The target is a PhnB-like domain-containing protein from Alcanivorax.

Target sequence: MSEVRLNPYLNFPGNCRDAFDFYAGVLQAEISFLITMGESPMANEVPAESHHHICHVCLEGEGIVLMGSDCPPETYEKPQGTIINVQAETTERAEAIFAALSDGGEIRMPMEETFWAKRFGMCIDRFGVPWMLNCDKPMP

Starting antibody Fv: VH: QVQLVQSGAEVKKPGASVKVSCKAFGYTFTFRLMHWVRQAPGQGLEWVGWINPNTGLIRYAQKFQGRVTMTRDTSISTAYMELSRLRSDDTAVYYCARRNIETGALDDSWGQGTMVTVSS VL: DIQMTQSPSSVSASVGDRVTIACQASQYVSLALNWYQQRPGKAPQLLIYKIYLLHSGVPSRFSGSGSGTDFTLTINSLQPEDFATYYCQQYKGLRYTFGGGTKLEIK

Backbone model:
């Protein structure tokens, strides 16, 4: 039976493992699967110095699936025009996640109340990945 | 070196509950998922579930949903599995084992096992 | 939960023989497939992870293969210490399932 699911897939220039270790802590999620280039069936097709790079990693949590890999640095492109939205149930959770994601990164919009959200903020994390946090106002 | 030390054997009557403990040594208890696996005499391995010792998040095999409760006490690096409304087919050795993220497996860090016998 | 069907349930073989053990998943599990060896009276020990990668200290006479739903453990040149029960295990979505086991007996 076919089922369509949608989740972000992130590329990194060699530091995907560090990024996903960071995201697991911040989002309180688990790395459910991880395979390096050297462990993969394609090991003989990549240089030995790239064998420690991440071929594929999956992070899973409640309502969360995030995936990623390393790519050759010369093909790496910073994410542009795409932002990962995190919906948090409480303002306390939203503030905590935003503080952790923005630490060592860049705040684009500080966490504040807006007309649609109890808290909203935007940042670029230390790995160059853009995020927004929403804690929505109660439905009327 | 990593070591998981479990509580001693238990004999219970049908309808009772049992709580097995698993104390962790040699690593940071909160950094790895703790799994519980059982094995009835002469039978195969059966996954019961896991707990994240840091957050308390749990996941149980469907067969045990509603009868198993996994908890932990981080101050003494100990995980617990409680199985209620025991029946004779719950007679088994119960193991704790930690998860290795790199392999995805329950690697060489298994507890010694706790025999739980349910008899009328 | 994903079911793992393991065959045969038992096999008798002689030292030096080549033995294969099969495991079939009820759903696609990708590379999330491991093999364990359990000797009598002992806890299981990891042999192979991610279908084909040997765990540290495991002899090269063991190998794993397969993909998706169909997996095979092969023991080349069976040794006396290989007398044990073998289990496959999948962990897709962090929900673990073991095969029913294959008891390997030395003739």
């Amino acid at each position: 039976m076919s089922e369509v699911r949608l989740n972000p897939y992130l590329n990194f220039p060699g530091n995907c493992r560090d990024a996903f270790d960071f995201y697991a802590g911040v989002l309180q999620a688990e790395i459910s699967f991880l395979i390096t280039m050297g462990e993969s069936p394609m090991a003989n097709e990549v240089p030995a110095e790239s064998h420690h790079h991440i071929c594929h990693v999956c992070l899973e949590g409640e309502g969360i699936v995030l995936m990623g890999s390393d790519c050759p640095p010369e093909t790496y492109e910073k994410p542009q025009g795409t932002i990962i939205n995190v919906q948090a149930e409480t303002t306390e959770r939203a503030e905590a996640i935003f503080a952790a994601l923005s630490d060592g990164g860049e705040i684009r919009m500080p966490m504040e109340e807006t007309f649609w959200a109890k808290r909203f903020g935007m940042c670029i994390d230390r790995f160059g990945v853009p995020w927004m946090l929403n804690c929505d106002k109660p439905m009327p | 070196q990593v070591q998981l030390v479990q509580s001693g054997a238990e004999v219970k009557k049908p309808g009772a509950s049992v709580k097995v403990s698993c104390k962790a040594f040699g690593y940071t208890f909160t950094f790895r998922l703790m799994h519980w696996v059982r094995q009835a005499p002469g039978q195969g391995l059966e996954w019961v579930g896991w707990i994240n010792p840091n957050t308390g998040l749990i996941r149980y095999a469907q067969k045990f949903q509603g009868r198993v409760t996994m908890t932990r006490d981080t101050s003494i690096s100990t995980a617990y599995m409680e199985l209620s409304r025991l029946r004779s087919d719950d007679t088994a050795v119960y193991y704790c084992a930690r998860r290795n993220i790199e392999t995805g497996a329950l690697d060489d860090s298994w507890g010694q096992g706790t025999m739980v016998t349910v008899s009328s | 939960d994903i079911q793992m069907t393991q065959s045969p349930s038992s096999v008798s073989a002689s030292v030096g023989d080549r033995v294969t053990i099969a495991c079939q998943a009820s759903q696609y599990v990708s590379l999330a497939l491991n093999w364990y060896q359990q000797r009598p009276g002992k806890a299981p020990q990891l042999l192979i992870y991610k279908i084909y990668l040997l765990h540290s200290g495991v002899p090269s006479r063991f190998s794993g293969s397969g993909s998706g739903t169909d997996f095979t453990l092969t023991i080349n040149s069976l040794q006396p210490e290989d007398f044990a029960t073998y289990y496959c295990q999948q962990y897709k979505g962090l929900r673990y399932t073991f095969g029913g086991g294959t008891k390997l007996e030395i003739k």

All structures and binding effects described here are computed predictions, and none has been tested by experiment.

The first variant combines E102W in the heavy chain (HC) with Y49V in the light chain (LC), each chain numbered sequentially, and is expected to be a much weaker binder than the start. HC Glu102 in CDR-H3 originally forms a salt bridge with target Arg17, while LC Tyr49, a framework residue, only grazes target Glu39. The variant cannot be placed reliably on the target. Trading a complementary charge for a bulky indole is a plausible cause, but the framework substitution may also contribute.

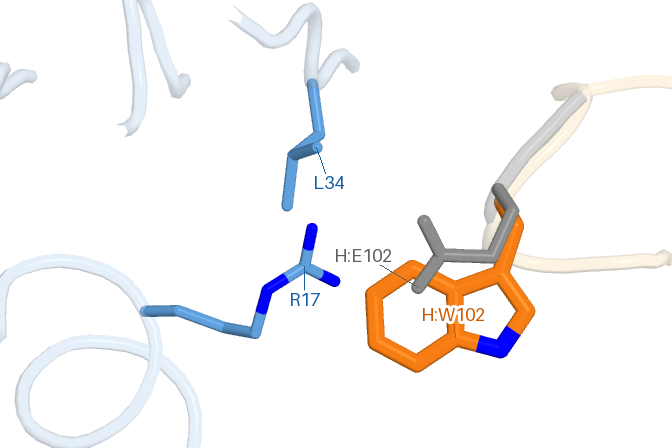
HC E102W is shown with target Arg17 and Leu34, with the old side chain gray, the new one orange and target residues blue. Dashes in these pictures mark polar contacts in a single prediction; a bond that most other predictions lack is treated as absent in the text.

LC Y52L/G93R is predicted to be neutral, so the starting design stays. In CDR-L2, Leu52 gives up the tyrosine's hydrogen bond to the backbone of target Glu39 and its contact with target Pro41. In CDR-L3, Arg93 forms a salt bridge with target Glu60, which glycine hardly reaches, but also brings its positive charge near target Arg5. The gains and losses may cancel.

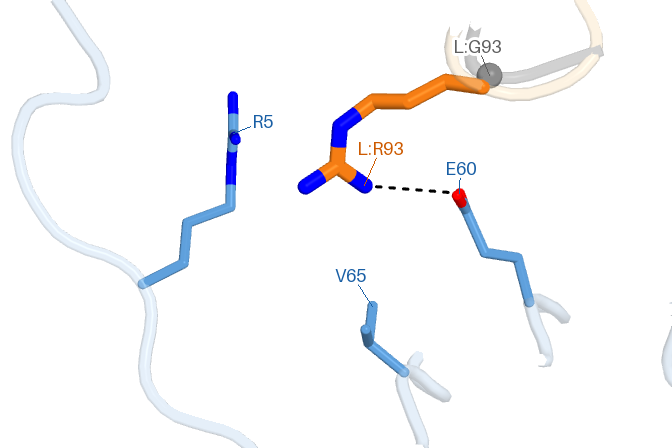
LC G93R is shown with target Arg5, Glu60 and Val65.

For HC L57R, the predicted effect is positive. Leucine at this CDR-H2 position makes no consistent contact, whereas arginine lies against target Glu30 and forms salt bridges with it and target Glu62. Nearby, HC Trp50 now meets target Glu30 and HC Thr55 meets target Gln28, although HC Glu102 ends up near the like charge of target Glu39. A long, positive side chain appears to suit this acidic patch, and the substitution is carried forward.

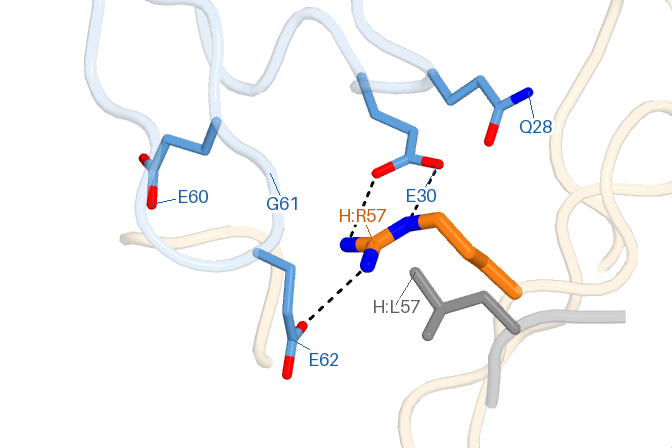
HC L57R is shown with target Gln28, Glu30, Glu60, Gly61 and Glu62.

Adding LC S30F/L31F is expected to give a stronger binder. In CDR-L1, Phe30 reaches target Phe33, where serine has no lasting contact. LC Phe31 keeps the leucine's contact with target Phe33 and extends to Ile35 and Pro41. The close approach of HC Glu102 to target Glu39 also disappears. The rings probably cover this hydrophobic surface more fully, though their shares of the gain cannot be separated here. Both join the best design so far.

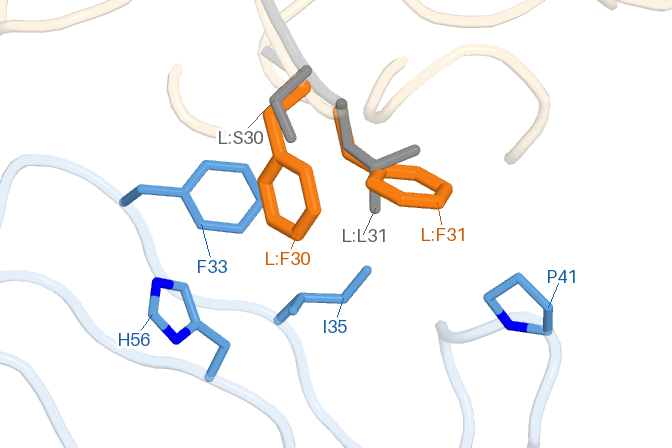
LC S30F/L31F is shown with target Phe33, Ile35, Pro41 and His56.

HC I58T with LC F30N is predicted to be deleterious and is not kept. HC position 58, in CDR-H2, makes no regular contact with either side chain. LC Asn30, however, loses the phenylalanine's packing against target Phe33. A small polar amide is a poor replacement for a ring on a nonpolar surface, making this the likelier cause, although an indirect effect of HC Thr58 remains possible.

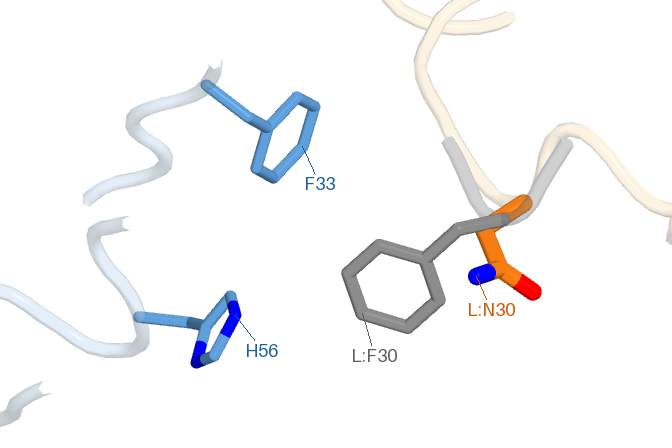
LC F30N is shown with target Phe33 and His56.

Pairing HC R99N with LC Y52E has a negative predicted effect. HC Arg99 in CDR-H3 hydrogen bonds to the backbone of target Ile31 and Ser32, and LC Tyr52 to that of target Glu39. Neither replacement holds a contact. Asparagine is probably too short to reach the target strand, and glutamate cannot donate a hydrogen bond as the tyrosine hydroxyl can. Either loss may matter, and both original residues stay.

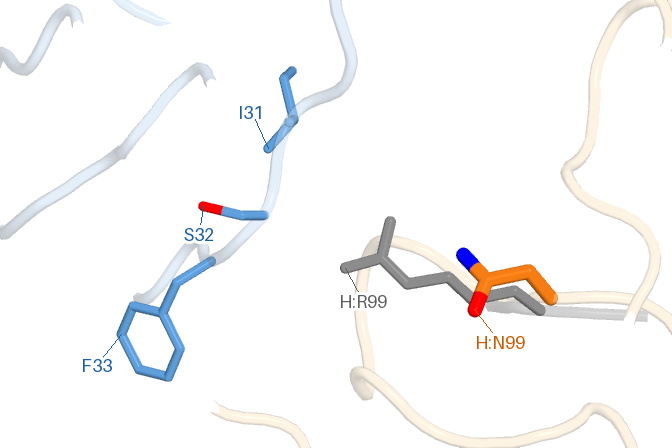
HC R99N is shown with target Ile31, Ser32 and Phe33.

HC E102D/D108G, within CDR-H3, is expected to bind about as well as the best design so far and is not adopted. Asp102 preserves the salt bridge with target Arg17, suggesting that this pairing tolerates a shorter acidic side chain. HC position 108 does not engage the target consistently as either aspartate or glycine.

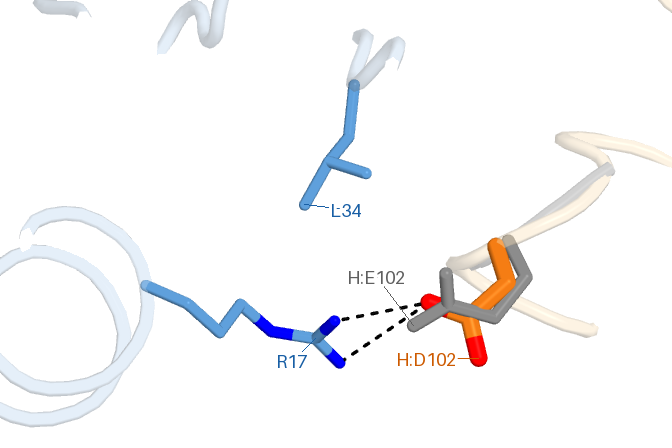
HC E102D is shown with target Arg17 and Leu34.

The variant carrying HC R57Q and LC K50Y is predicted to be strongly deleterious. Before the change, HC Arg57 forms a salt bridge with target Glu30 and rests against target Gly61. LC Lys50, in CDR-L2, pairs with target Glu39, hydrogen bonds to the backbone of target Leu34 and lies along Ile35. The variant has no dependable modeled binding position and is set aside. Removing positive charges opposite separate acidic sites could explain the result, though the cost of each is unknown.

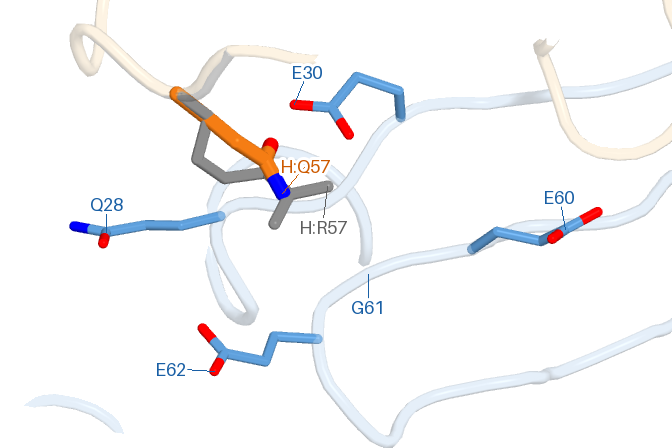
HC R57Q, laid onto the earlier design's pose, is shown with target Gln28, Glu30, Glu60, Gly61 and Glu62.

With LC K50I/Y91M, the antibody is expected to be a far weaker binder. Isoleucine can supply neither the salt bridge nor the hydrogen bond of LC Lys50, and methionine removes the CDR-L3 ring that sits against target Phe33. The modeled complex is again too uncertain to reveal new contacts, so this explanation rests on what is taken away. Neither substitution is kept.

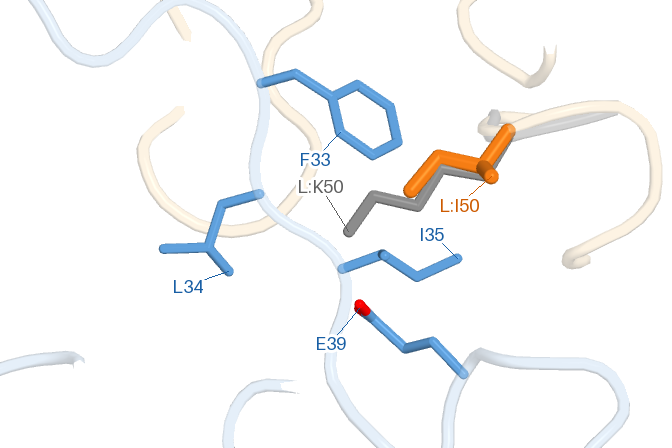
LC K50I, laid onto the earlier design's pose, is shown with target Phe33, Leu34, Ile35 and Glu39.

The predicted effect of HC W50Y with LC K50F is strongly negative. LC Phe50 lies against target Phe33, Ile35 and Glu39, but lacks the lysine's polar bonds, and LC Phe31 loses touch with target Ile35. HC Tyr50 only brushes target Glu30, against which HC Arg57 now packs. The variant is dropped. Together with the tyrosine and isoleucine results, it suggests that hydrophobic contact cannot replace the charged amine of LC Lys50, although each of these variants includes a second substitution.

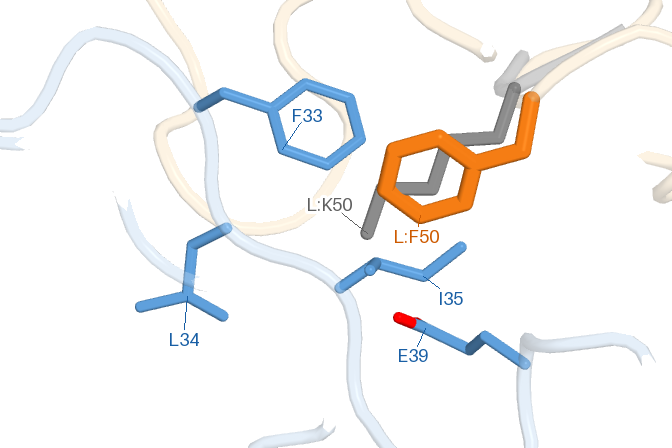
LC K50F is shown with target Phe33, Leu34, Ile35 and Glu39.

HC R57N with LC L94I is predicted to be neutral and is not carried forward. HC Asn57 loses the salt bridge with target Glu30 but gains a hydrogen bond to the backbone of target Gln28, which may compensate. In CDR-L3, Ile94 contacts target Glu30 and Ser32 just as leucine does. A positive charge therefore seems not to be the only useful option at HC position 57.

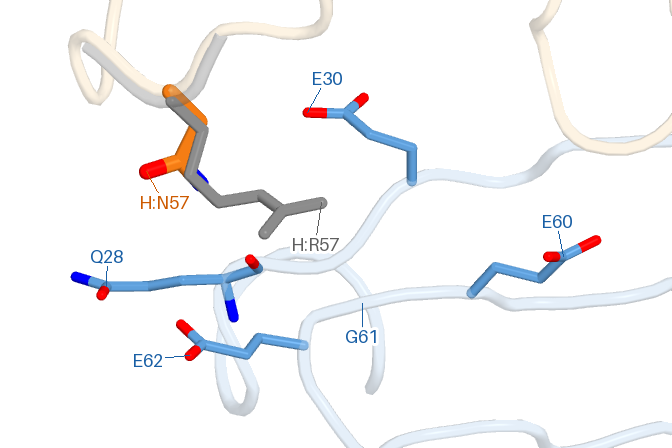
HC R57N is shown with target Gln28, Glu30, Glu60, Gly61 and Glu62.

Combining HC I101T with LC F31Y leaves predicted binding essentially unchanged. In CDR-H3, threonine retains the isoleucine's contact with target Ile31, and LC Tyr31 covers target Phe33, Ile35 and Pro41 as phenylalanine does. Both positions appear to accept a hydroxyl group provided their packing survives. The best design so far stays the same.

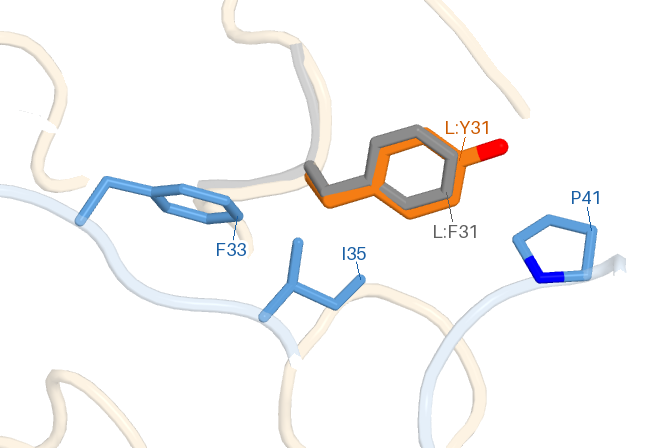
LC F31Y is shown with target Phe33, Ile35 and Pro41.

HC R99V with LC F31P is expected to be a much weaker binder and is discarded. The valine side chain cannot reproduce the hydrogen bonds from HC Arg99 to the target backbone. Proline removes the ring spanning target Phe33, Ile35 and Pro41, and may also distort CDR-L1. No reliable arrangement of the complex emerges, so the new contacts and the part played by each substitution remain uncertain.

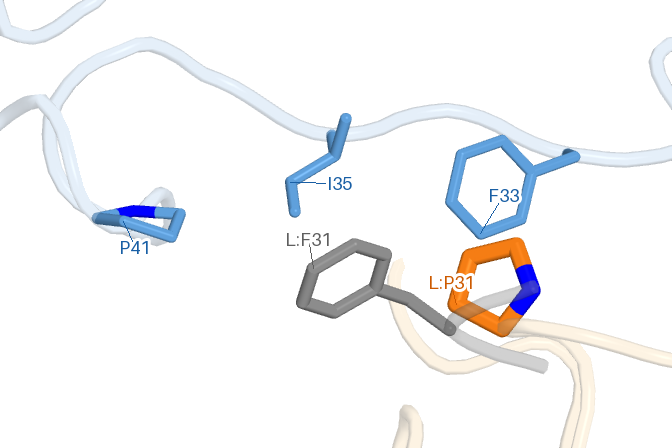
LC F31P is shown with target Phe33, Ile35 and Pro41.

For HC N52R/R57L, the predicted effect is neutral. In CDR-H2, Asn52 hydrogen bonds to target Glu30. Arginine there forms a salt bridge instead, lies along target Gln28, Ala29 and Glu30, and hydrogen bonds to the backbone of Gln28 and Ala29. Meanwhile, HC Leu57 gives up the arginine's charge pairing and simply touches target Glu62, and HC Trp50 loses contact with target Glu30. Moving the positive charge within the loop seems an even exchange, and it is not adopted.

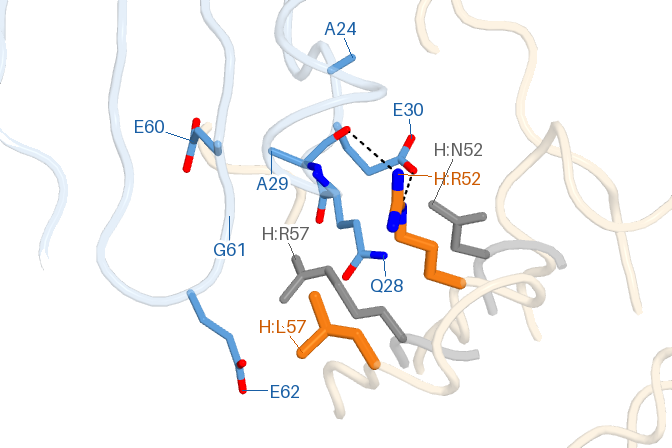
HC N52R/R57L is shown with target residues including Gln28, Ala29, Glu30 and Glu62.

HC F31K/R32Y is predicted to be beneficial and becomes the best design so far. Neither CDR-H1 position has a persistent target contact before or after, and the only change at the interface is that HC Arg99 loses its hydrogen bond to the backbone of target Ser32. The contacts do not explain the gain. An effect on loop shape or charge distribution is possible, but speculative.

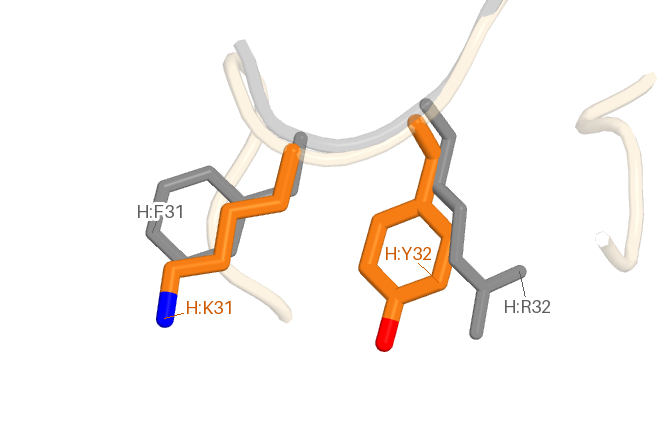
HC F31K/R32Y is shown, with no target residue close enough to be drawn.

On this background, HC I101M is expected to be neither a stronger nor a weaker binder, and isoleucine stays. Methionine maintains the contact with target Ile31. As with threonine earlier, this suggests that the site is undemanding about the exact shape of the side chain that reaches it.

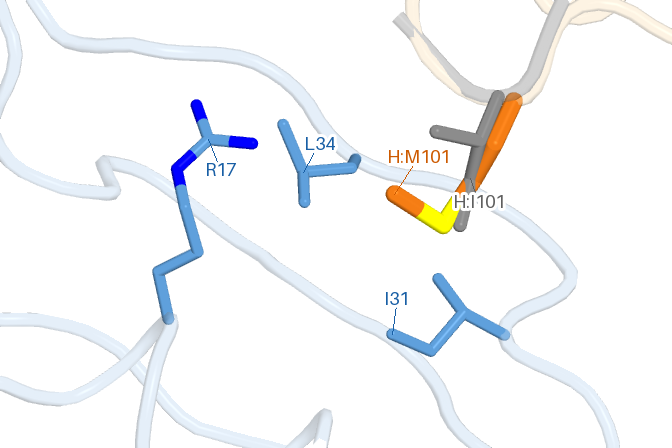
HC I101M is shown with target Arg17, Ile31 and Leu34.

HC I101G with LC F31V has a negative predicted effect and is not retained. HC Gly101 loses the contact with target Ile31 and only skims target Leu34. LC Val31 still meets target Phe33 but no longer reaches Ile35 or Pro41. HC Arg99 regains its hydrogen bond to the backbone of target Ser32, apparently without making up the difference. Reduced hydrophobic coverage at either or both positions is the likely cause.

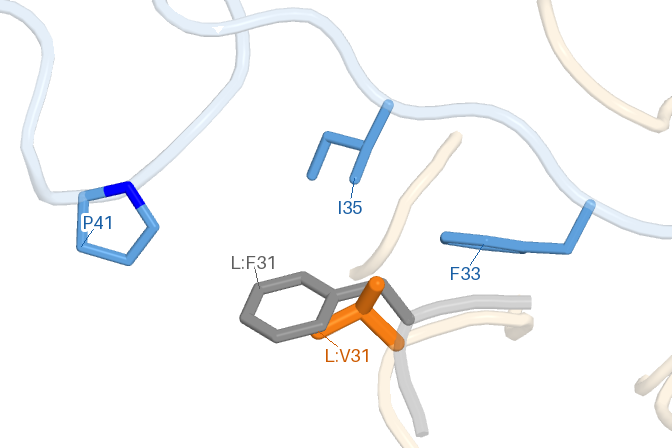
LC F31V is shown with target Phe33, Ile35 and Pro41.

The best design overall carries HC F31K/R32Y/L57R and LC S30F/L31F. It is expected to be a much stronger binder than the start, and its interface is modeled with confidence.

Final antibody Fv: VH: QVQLVQSGAEVKKPGASVKVSCKAFGYTFTKYLMHWVRQAPGQGLEWVGWINPNTGRIRYAQKFQGRVTMTRDTSISTAYMELSRLRSDDTAVYYCARRNIETGALDDSWGQGTMVTVSS VL: DIQMTQSPSSVSASVGDRVTIACQASQYVFFALNWYQQRPGKAPQLLIYKIYLLHSGVPSRFSGSGSGTDFTLTINSLQPEDFATYYCQQYKGLRYTFGGGTKLEIK

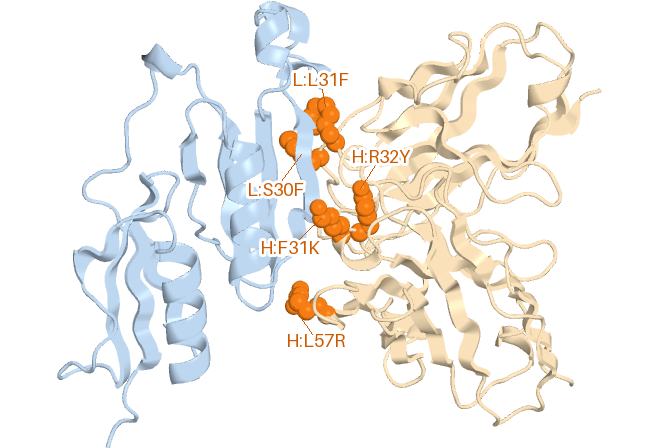
The whole final complex is shown with the target pale blue, the binder pale orange and the side chains that differ from the start as orange spheres.

The predictions favor a binder that follows the target strand from Glu30 to Ile35, covering its hydrophobic side chains and matching the charges around it. Target Phe33, Ile35 and Pro41 are best served by aromatic rings: phenylalanine at LC position 30 and phenylalanine or tyrosine at LC position 31, with LC Ala32 and Tyr91 also bordering target Phe33. Beside them, LC Lys50 appears especially valuable for engaging both target Glu39 and the backbone of target Leu34, while LC Tyr52 and Leu53 add contact with target Glu39.

Around target Glu30 and Glu62, the predictions favor a positive or hydrogen-bonding side chain from CDR-H2. HC Arg57 fills this role, and variants with HC Asn57 or Arg52 fare similarly. HC Leu33, Trp50 and Asn52 and LC Leu94 complete the surroundings of target Glu30. In CDR-H3, the favored arrangement is Arg99 reaching the target backbone, isoleucine, methionine or threonine at position 101 against target Ile31, and either acidic residue at position 102 opposite target Arg17. HC Lys31 and Tyr32 are favored as a pair, for reasons that remain unclear.

The changes to avoid are uncharged replacements for LC Lys50, shorter residues at HC position 99, a bulky neutral residue at HC position 102, glycine at HC position 101, and small residues or proline in place of the CDR-L1 rings. These cautions all come from paired substitutions, so the predicted cost of each one alone is an inference.